Substitutions in a minibinder against RimI

The target is the ribosomal protein S18 acetylase RimI from Sporolactobacillus, and the binder is a helical protein of 85 residues.

Target sequence: MNIRAAKPSDLTQILTILNEVSRDLQEKGVNQWNYPWDQEPIEDALKQNQAFMLTLGNHVIGTFFISEIDAISTCVIKPQSLYLNKIALLPEYQGKNYGSEIMKFALLYAEKQHKPAYLDCWAGNDRLKTFYKTHGFDYLGDYPEANYSISVFRGKS

Starting binder: MTRIEELREEYAELMEEAFAVARNLESAEDRRILAALNREMYAINEEIKALGGDPSKNLPAELQYFLSDGPLTPAQLAAYRRRQQ

Co-folded model of the target and the binder:
């Protein structure tokens, strides 16, 4: 397994992965993401070197993004901190510890940038909250996000 | 009032505004407002640290009491505001 920065030529494949994972989640009753994904924001993130690909040989099995963020709800953060988001593994590759590799990569990436790294999830997702706590992230609390709450985590430094 | 006390009052006012925006977060403009409020509150935290203070004490004592592992949830904030009549 390898993680590489995505190139602009990866745009169609990233959108395909995001749409497939989003559809699979909705079929399982999880309305985390709407689809289809808009192309322009993904293309913009690619131009900013914010997208990453997980590969097995020449086969892409997932994608994730590390962007800059200036606010996460009412959780006060250092402006222009790193934000790990849009973590998508193709369904047949879920539950095989590739998420652990993404966490390791993101923490090392943040260390090299000398920036804090953040992520969040729905406050009711106890499994994912436990996963982040056991993979190098500190739980900071629950914060409002429109009509629900999110749990915010920061990478240990 | 000391300078640190003045900064904590300003922080509390900004935080209440930030909660209002976050609970009605719908647009890119709402996100820009949150970013601006975050920048102001972050700068206050840095100034308090430079003065030898502790930014973790910026929230009113009643709000700090409700925080076991982080800031208040929307339900907790609503309860806090009802008590401030």

The site comprises the target's loop residues D70 to P79, together with P144 and E145 in a strand and the adjoining A146. All structures and binding changes here are computed, not measured in the lab. Each step makes substitutions in the parent, the best binder so far, and is compared with it.

1. Suppose P71S and A75E are introduced into the binder. What happens to binding? Result: It is predicted to improve. The binder's loop residue P71 only grazes the target's D142, and serine there makes no lasting contact. Position 75, in the binder's fourth helix, makes none before or after. The contacts do not explain the gain, and neither substitution can be credited alone. Both carry forward.

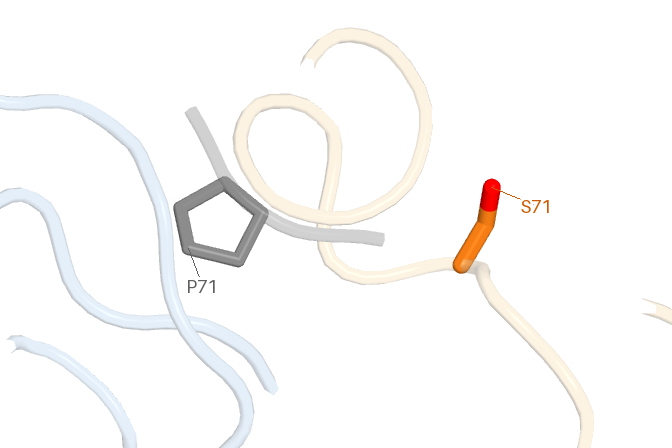
P71S, with the old binder laid onto the new pose and no target residue near enough to draw; close-ups show old side chains in gray, new ones in orange and target residues in blue. Here and below, any dashes link polar atoms that lie close in one sampled model; only those that persist from model to model count as bonds in the text.

2. Does the L34W variant lose affinity for the target? Result: Yes, the predicted loss is large. L34, in the binder's second helix, lightly touches the target's A71 and S73. With tryptophan there, no reliable binding pose emerges. The space beside this loop probably accommodates a leucine but not a large, rigid ring. The parent stays.

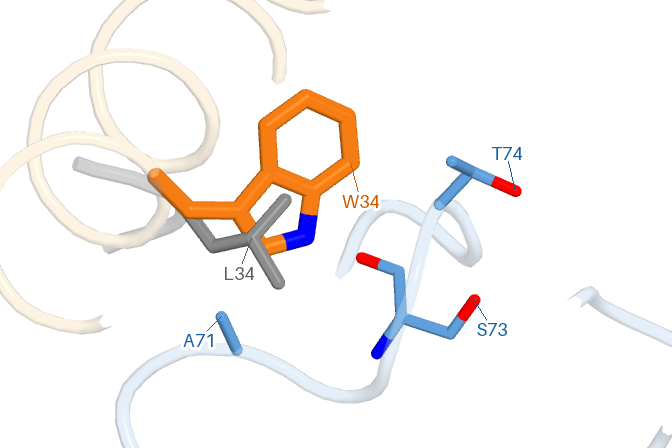
L34W laid onto the parent's pose, beside the target's A71, S73 and T74.

3. Good or bad for binding: F19R, L34Y and N38Y? Result: Very bad in the prediction, which no longer places the binder with confidence. In the parent, F19 of the first helix rests against the target's T74 and P144. The binder's N38, in the second helix, hydrogen-bonds to the backbone of the target's D70 and I77. Arginine brings charge to a packing site, while the tyrosines remove that amide and add bulk at 34 and 38. Any of these could be responsible, and none is kept.

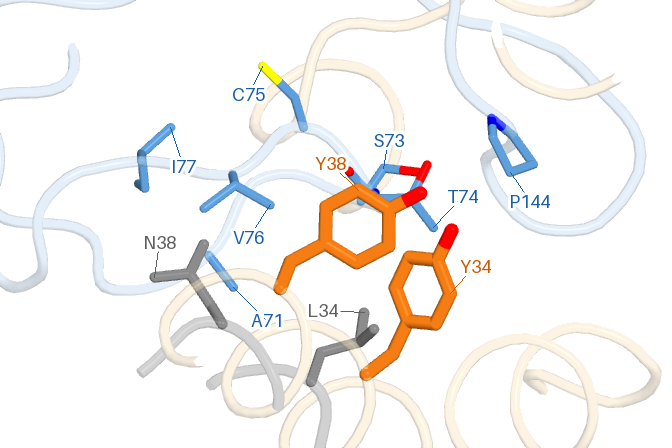
N38Y and L34Y laid onto the parent's pose, with target residues including A71, S73 and I77.

4. What if the binder receives Y42K and L67F? Result: Binding is expected to weaken greatly, with no dependable pose. The binder's Y42, in the second helix, lies across the target's V76, I77, K78 and P79, whereas L67 in the third helix just brushes the target's Y143. Lysine lacks the broad ring and puts a positive charge near the target's K78. That makes Y42K the likelier cause, though the pair is not separated. The parent is unchanged.

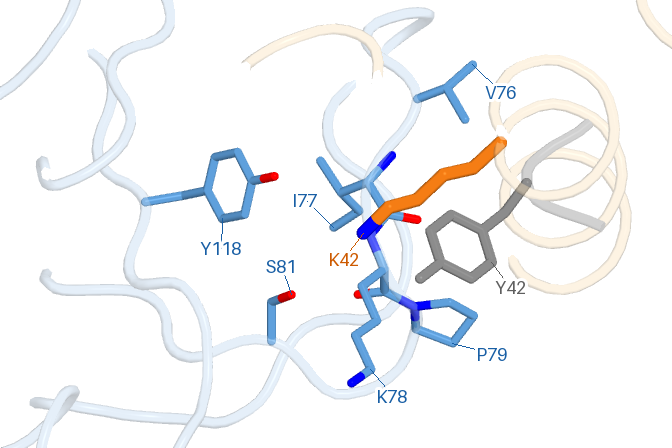
Y42K laid onto the parent's pose, near the target's V76, I77, K78 and P79.

5. Does the variant with R23V, N38W and S68N lose affinity? Result: Yes, computed affinity falls sharply and the pose becomes uncertain. The binder's R23, in the first helix, leans on the target's P144, which a short valine may not reach. S68 in the third helix has no regular contact. Tryptophan at 38 cannot reproduce asparagine's hydrogen bonds to the target backbone, a plausible cause among the three changes. All are dropped.

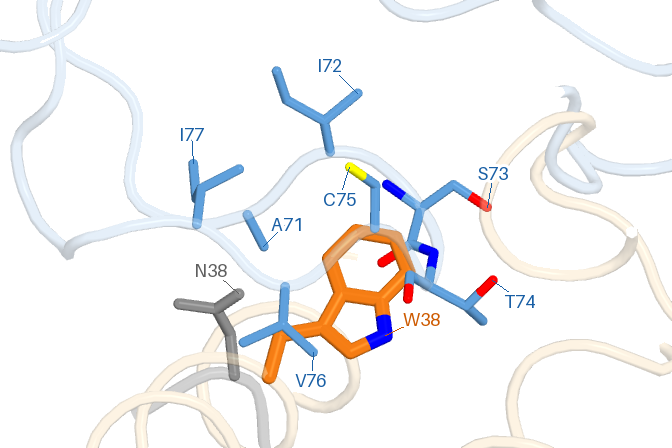
N38W laid onto the parent's pose, against the target loop from A71 to I77.

6. Good or bad for binding: Y11I, N45I and D69T? Result: Neither, as predicted binding is about the same. The binder's Y11, in the first helix, packs against the target's V76, and isoleucine loses that contact. Meanwhile position 45 in the second helix goes from skimming V76 to packing against it. Binder position 69 makes no consistent contact either way. One hydrophobic contact may be replacing another. The parent stays.

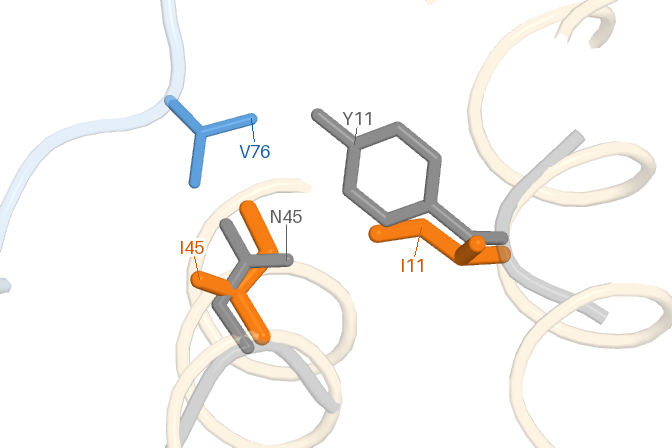
N45I and Y11I around the target's V76.

7. Suppose E26Q is introduced. What happens to binding? Result: It is modelled as stronger. Neither glutamate nor glutamine at this binder loop position holds a contact with the target, but the pose shifts. Removing a negative charge might ease repulsion from a site containing the acidic D70 and E145, although no direct contact shows this. E26Q joins the parent.

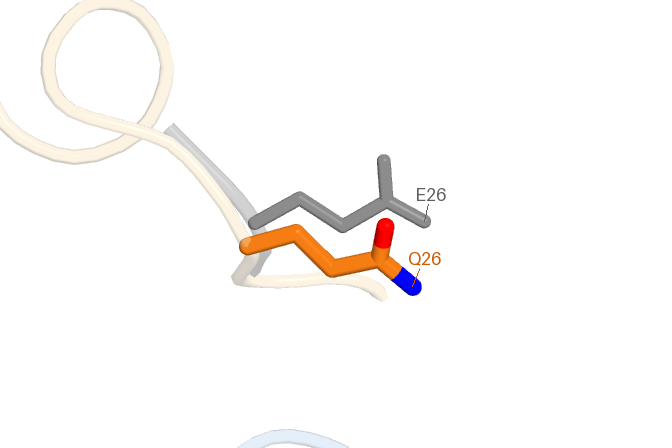
E26Q, with no target residue close enough to be drawn.

8. Does the variant with A18L, L25Y and Y42S lose affinity? Result: Yes, the expected loss is severe, and no convincing pose remains. The binder's A18, in the first helix, grazes the target's T74, and its loop residue L25 grazes E145 and A146. Both grow larger, while serine at 42 gives up the ring covering the target's V76 to P79. Lost packing, new crowding or both could be at work. None is retained.

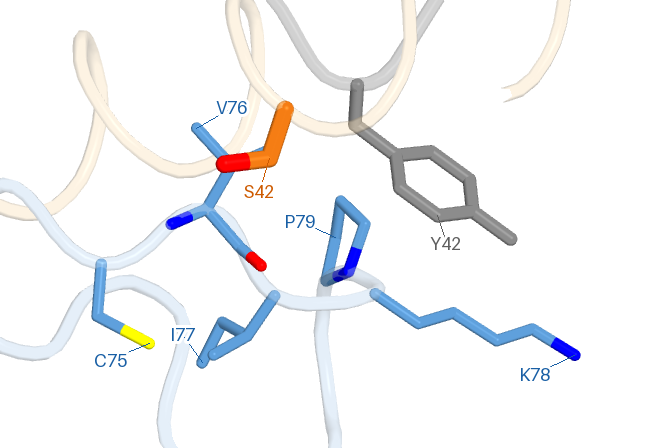
Y42S laid onto the parent's pose, beside the target's C75 to P79.

9. Good or bad for binding: R23I, N38V and Y42I? Result: Very bad by prediction, with the binder's placement unresolved. The parent uses R23 against the target's P144, N38 against the backbone of D70 and I77, and Y42 against V76 to P79. Valine's side chain cannot hydrogen-bond, and isoleucine has neither arginine's reach nor tyrosine's flat face. Greater hydrophobicity apparently cannot stand in for fit, though the blame cannot be divided. The parent stands.

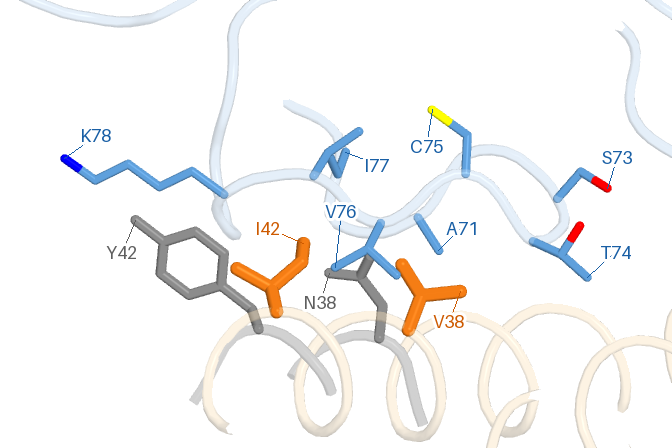
N38V and Y42I laid onto the parent's pose, with target residues including A71, V76, I77 and K78.

10. What if Y11Q, S56T and S71P are introduced? Result: Binding is predicted to weaken. Glutamine at binder position 11 loses the packing on the target's V76, and the pose shifts. The binder's loop positions 56 and 71 have no persistent contacts before or after. Unlike step 6, nothing new covers V76, which may matter, but S71P also reverses part of step 1. The variant is set aside.

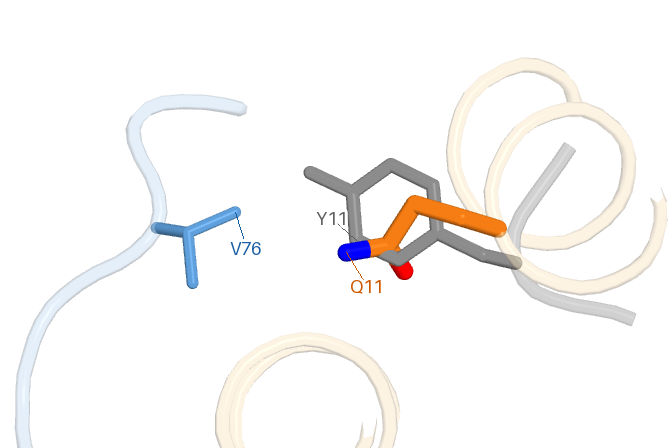
Y11Q beside the target's V76.

11. Does the N38F variant lose affinity? Result: Yes, predicted affinity drops steeply, leaving no trustworthy pose. The binder's N38 nestles against the target's A71 and I77 while hydrogen-bonding to the backbone of D70 and I77. Phenylalanine offers no such bonds and needs more room. This substitution alone is enough for the loss, suggesting that the loop's backbone needs a well-placed polar partner. N38 stays.

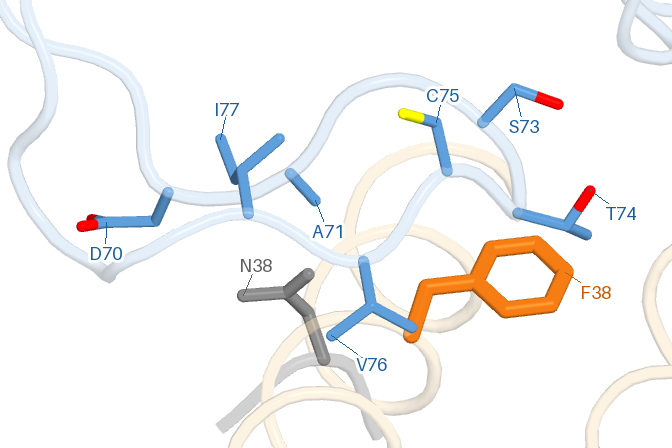
N38F laid onto the parent's pose, with target residues including D70, A71 and I77.

12. Good or bad for binding: A35W? Result: Very bad, according to the prediction. The binder's A35, in the second helix, sits against the target's D70. Tryptophan still packs there, but the pose shifts. The large ring probably displaces the helix from its preferred position, so keeping a contact need not mean keeping the fit. The parent is retained.

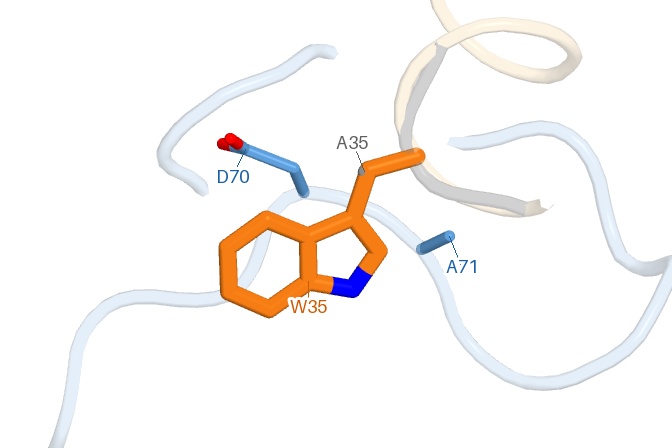
A35W next to the target's D70 and A71.

13. Suppose K57G is introduced. What happens to binding? Result: It is expected to become much weaker, and no confident placement is found. K57 lies in a binder loop without any steady target contact, so the contacts do not explain this. Glycine might loosen the loop, or the lost positive charge might matter. K57 is kept.

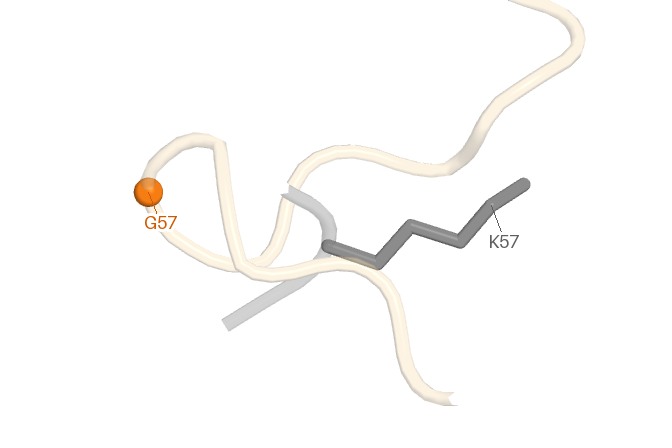
K57G laid onto the parent's pose, with no target residue near enough to show.

14. Does the variant with L25R, A35V and L72V lose affinity? Result: No, it gains predicted affinity. Arginine at binder position 25 gives up leucine's faint contact with the target's E145 and A146, and loop position 72 remains without a stable contact. Valine at 35 packs on the target's D70 as alanine does, and the binder's R39 gains a salt bridge with D70. Modest bulk at 35 seems to fit where tryptophan does not, and the bridge may help, but no substitution is isolated. All three carry forward.

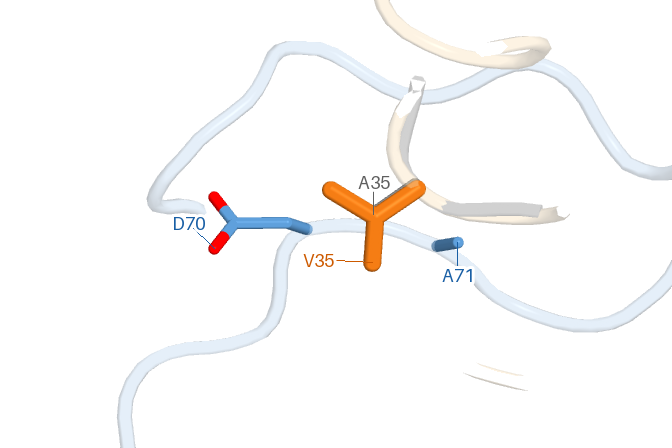
A35V next to the target's D70 and A71.

15. Good or bad for binding: Y11K, L34F and N38T? Result: Very bad in the computation, which settles on no clear pose. The parent's Y11 packs on the target's V76, and L34 on S73. Lysine brings charge to the first contact and phenylalanine a ring to the second. Threonine at 38 is polar but probably too short to bridge the backbone of the target's D70 and I77. The effects cannot be separated, and the parent stays.

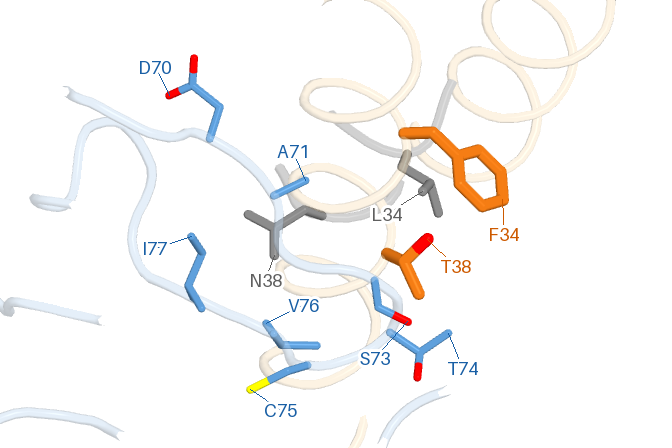
N38T and L34F laid onto the parent's pose, with target residues including D70, S73 and I77.

The best design comes from step 14 and carries L25R, E26Q, A35V, P71S, L72V and A75E. Its predicted binding is far better than the starting binder's, and its modelled interface is confident.

Final binder: MTRIEELREEYAELMEEAFAVARNRQSAEDRRILVALNREMYAINEEIKALGGDPSKNLPAELQYFLSDGSVTPEQLAAYRRRQQ

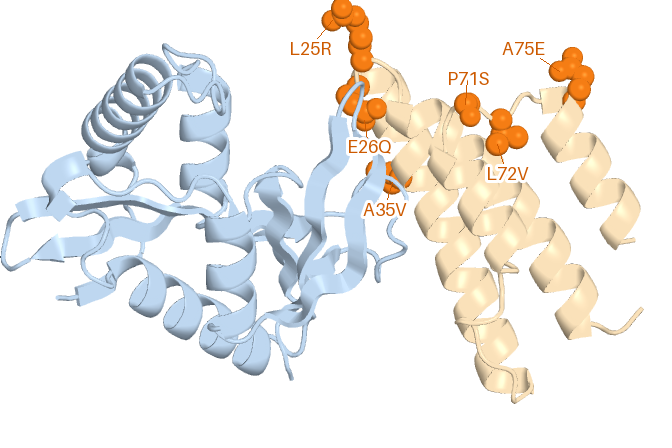
The whole final complex, with the target in pale blue, the binder in pale orange and side chains that differ from the start as orange spheres.

What does this target want from a binder? The predictions favor a second helix fitted closely to the target's D70 to P79 loop. Asparagine at binder position 38 hydrogen-bonds to the loop's backbone, and every variant replacing it fares far worse. Y42 supplies a broad aromatic face for the target's V76 to P79, although its replacements are only tested alongside other changes. Aliphatic side chains suit binder positions 34 and 35, with leucine against the target's S73 and valine or alanine against D70. The binder's R39 pairs with D70 and packs on P79.

Hydrophobic packing completes the modelled interface. The binder's Y11 and M41 cover the target's V76, M15 and F19 meet T74, and F19 and A22 meet P144, with A22 also forming a backbone hydrogen bond to the target's A146. Of these, M15, A22 and M41 are never varied.

The predictions argue against aromatic rings at binder positions 34 and 38, tryptophan at 35, glycine at 57 and, less certainly, reduced packing on the target's V76. They also favor attention to positions outside the contact surface, such as glutamine at 26, since five of the six retained substitutions make no steady contact with the target.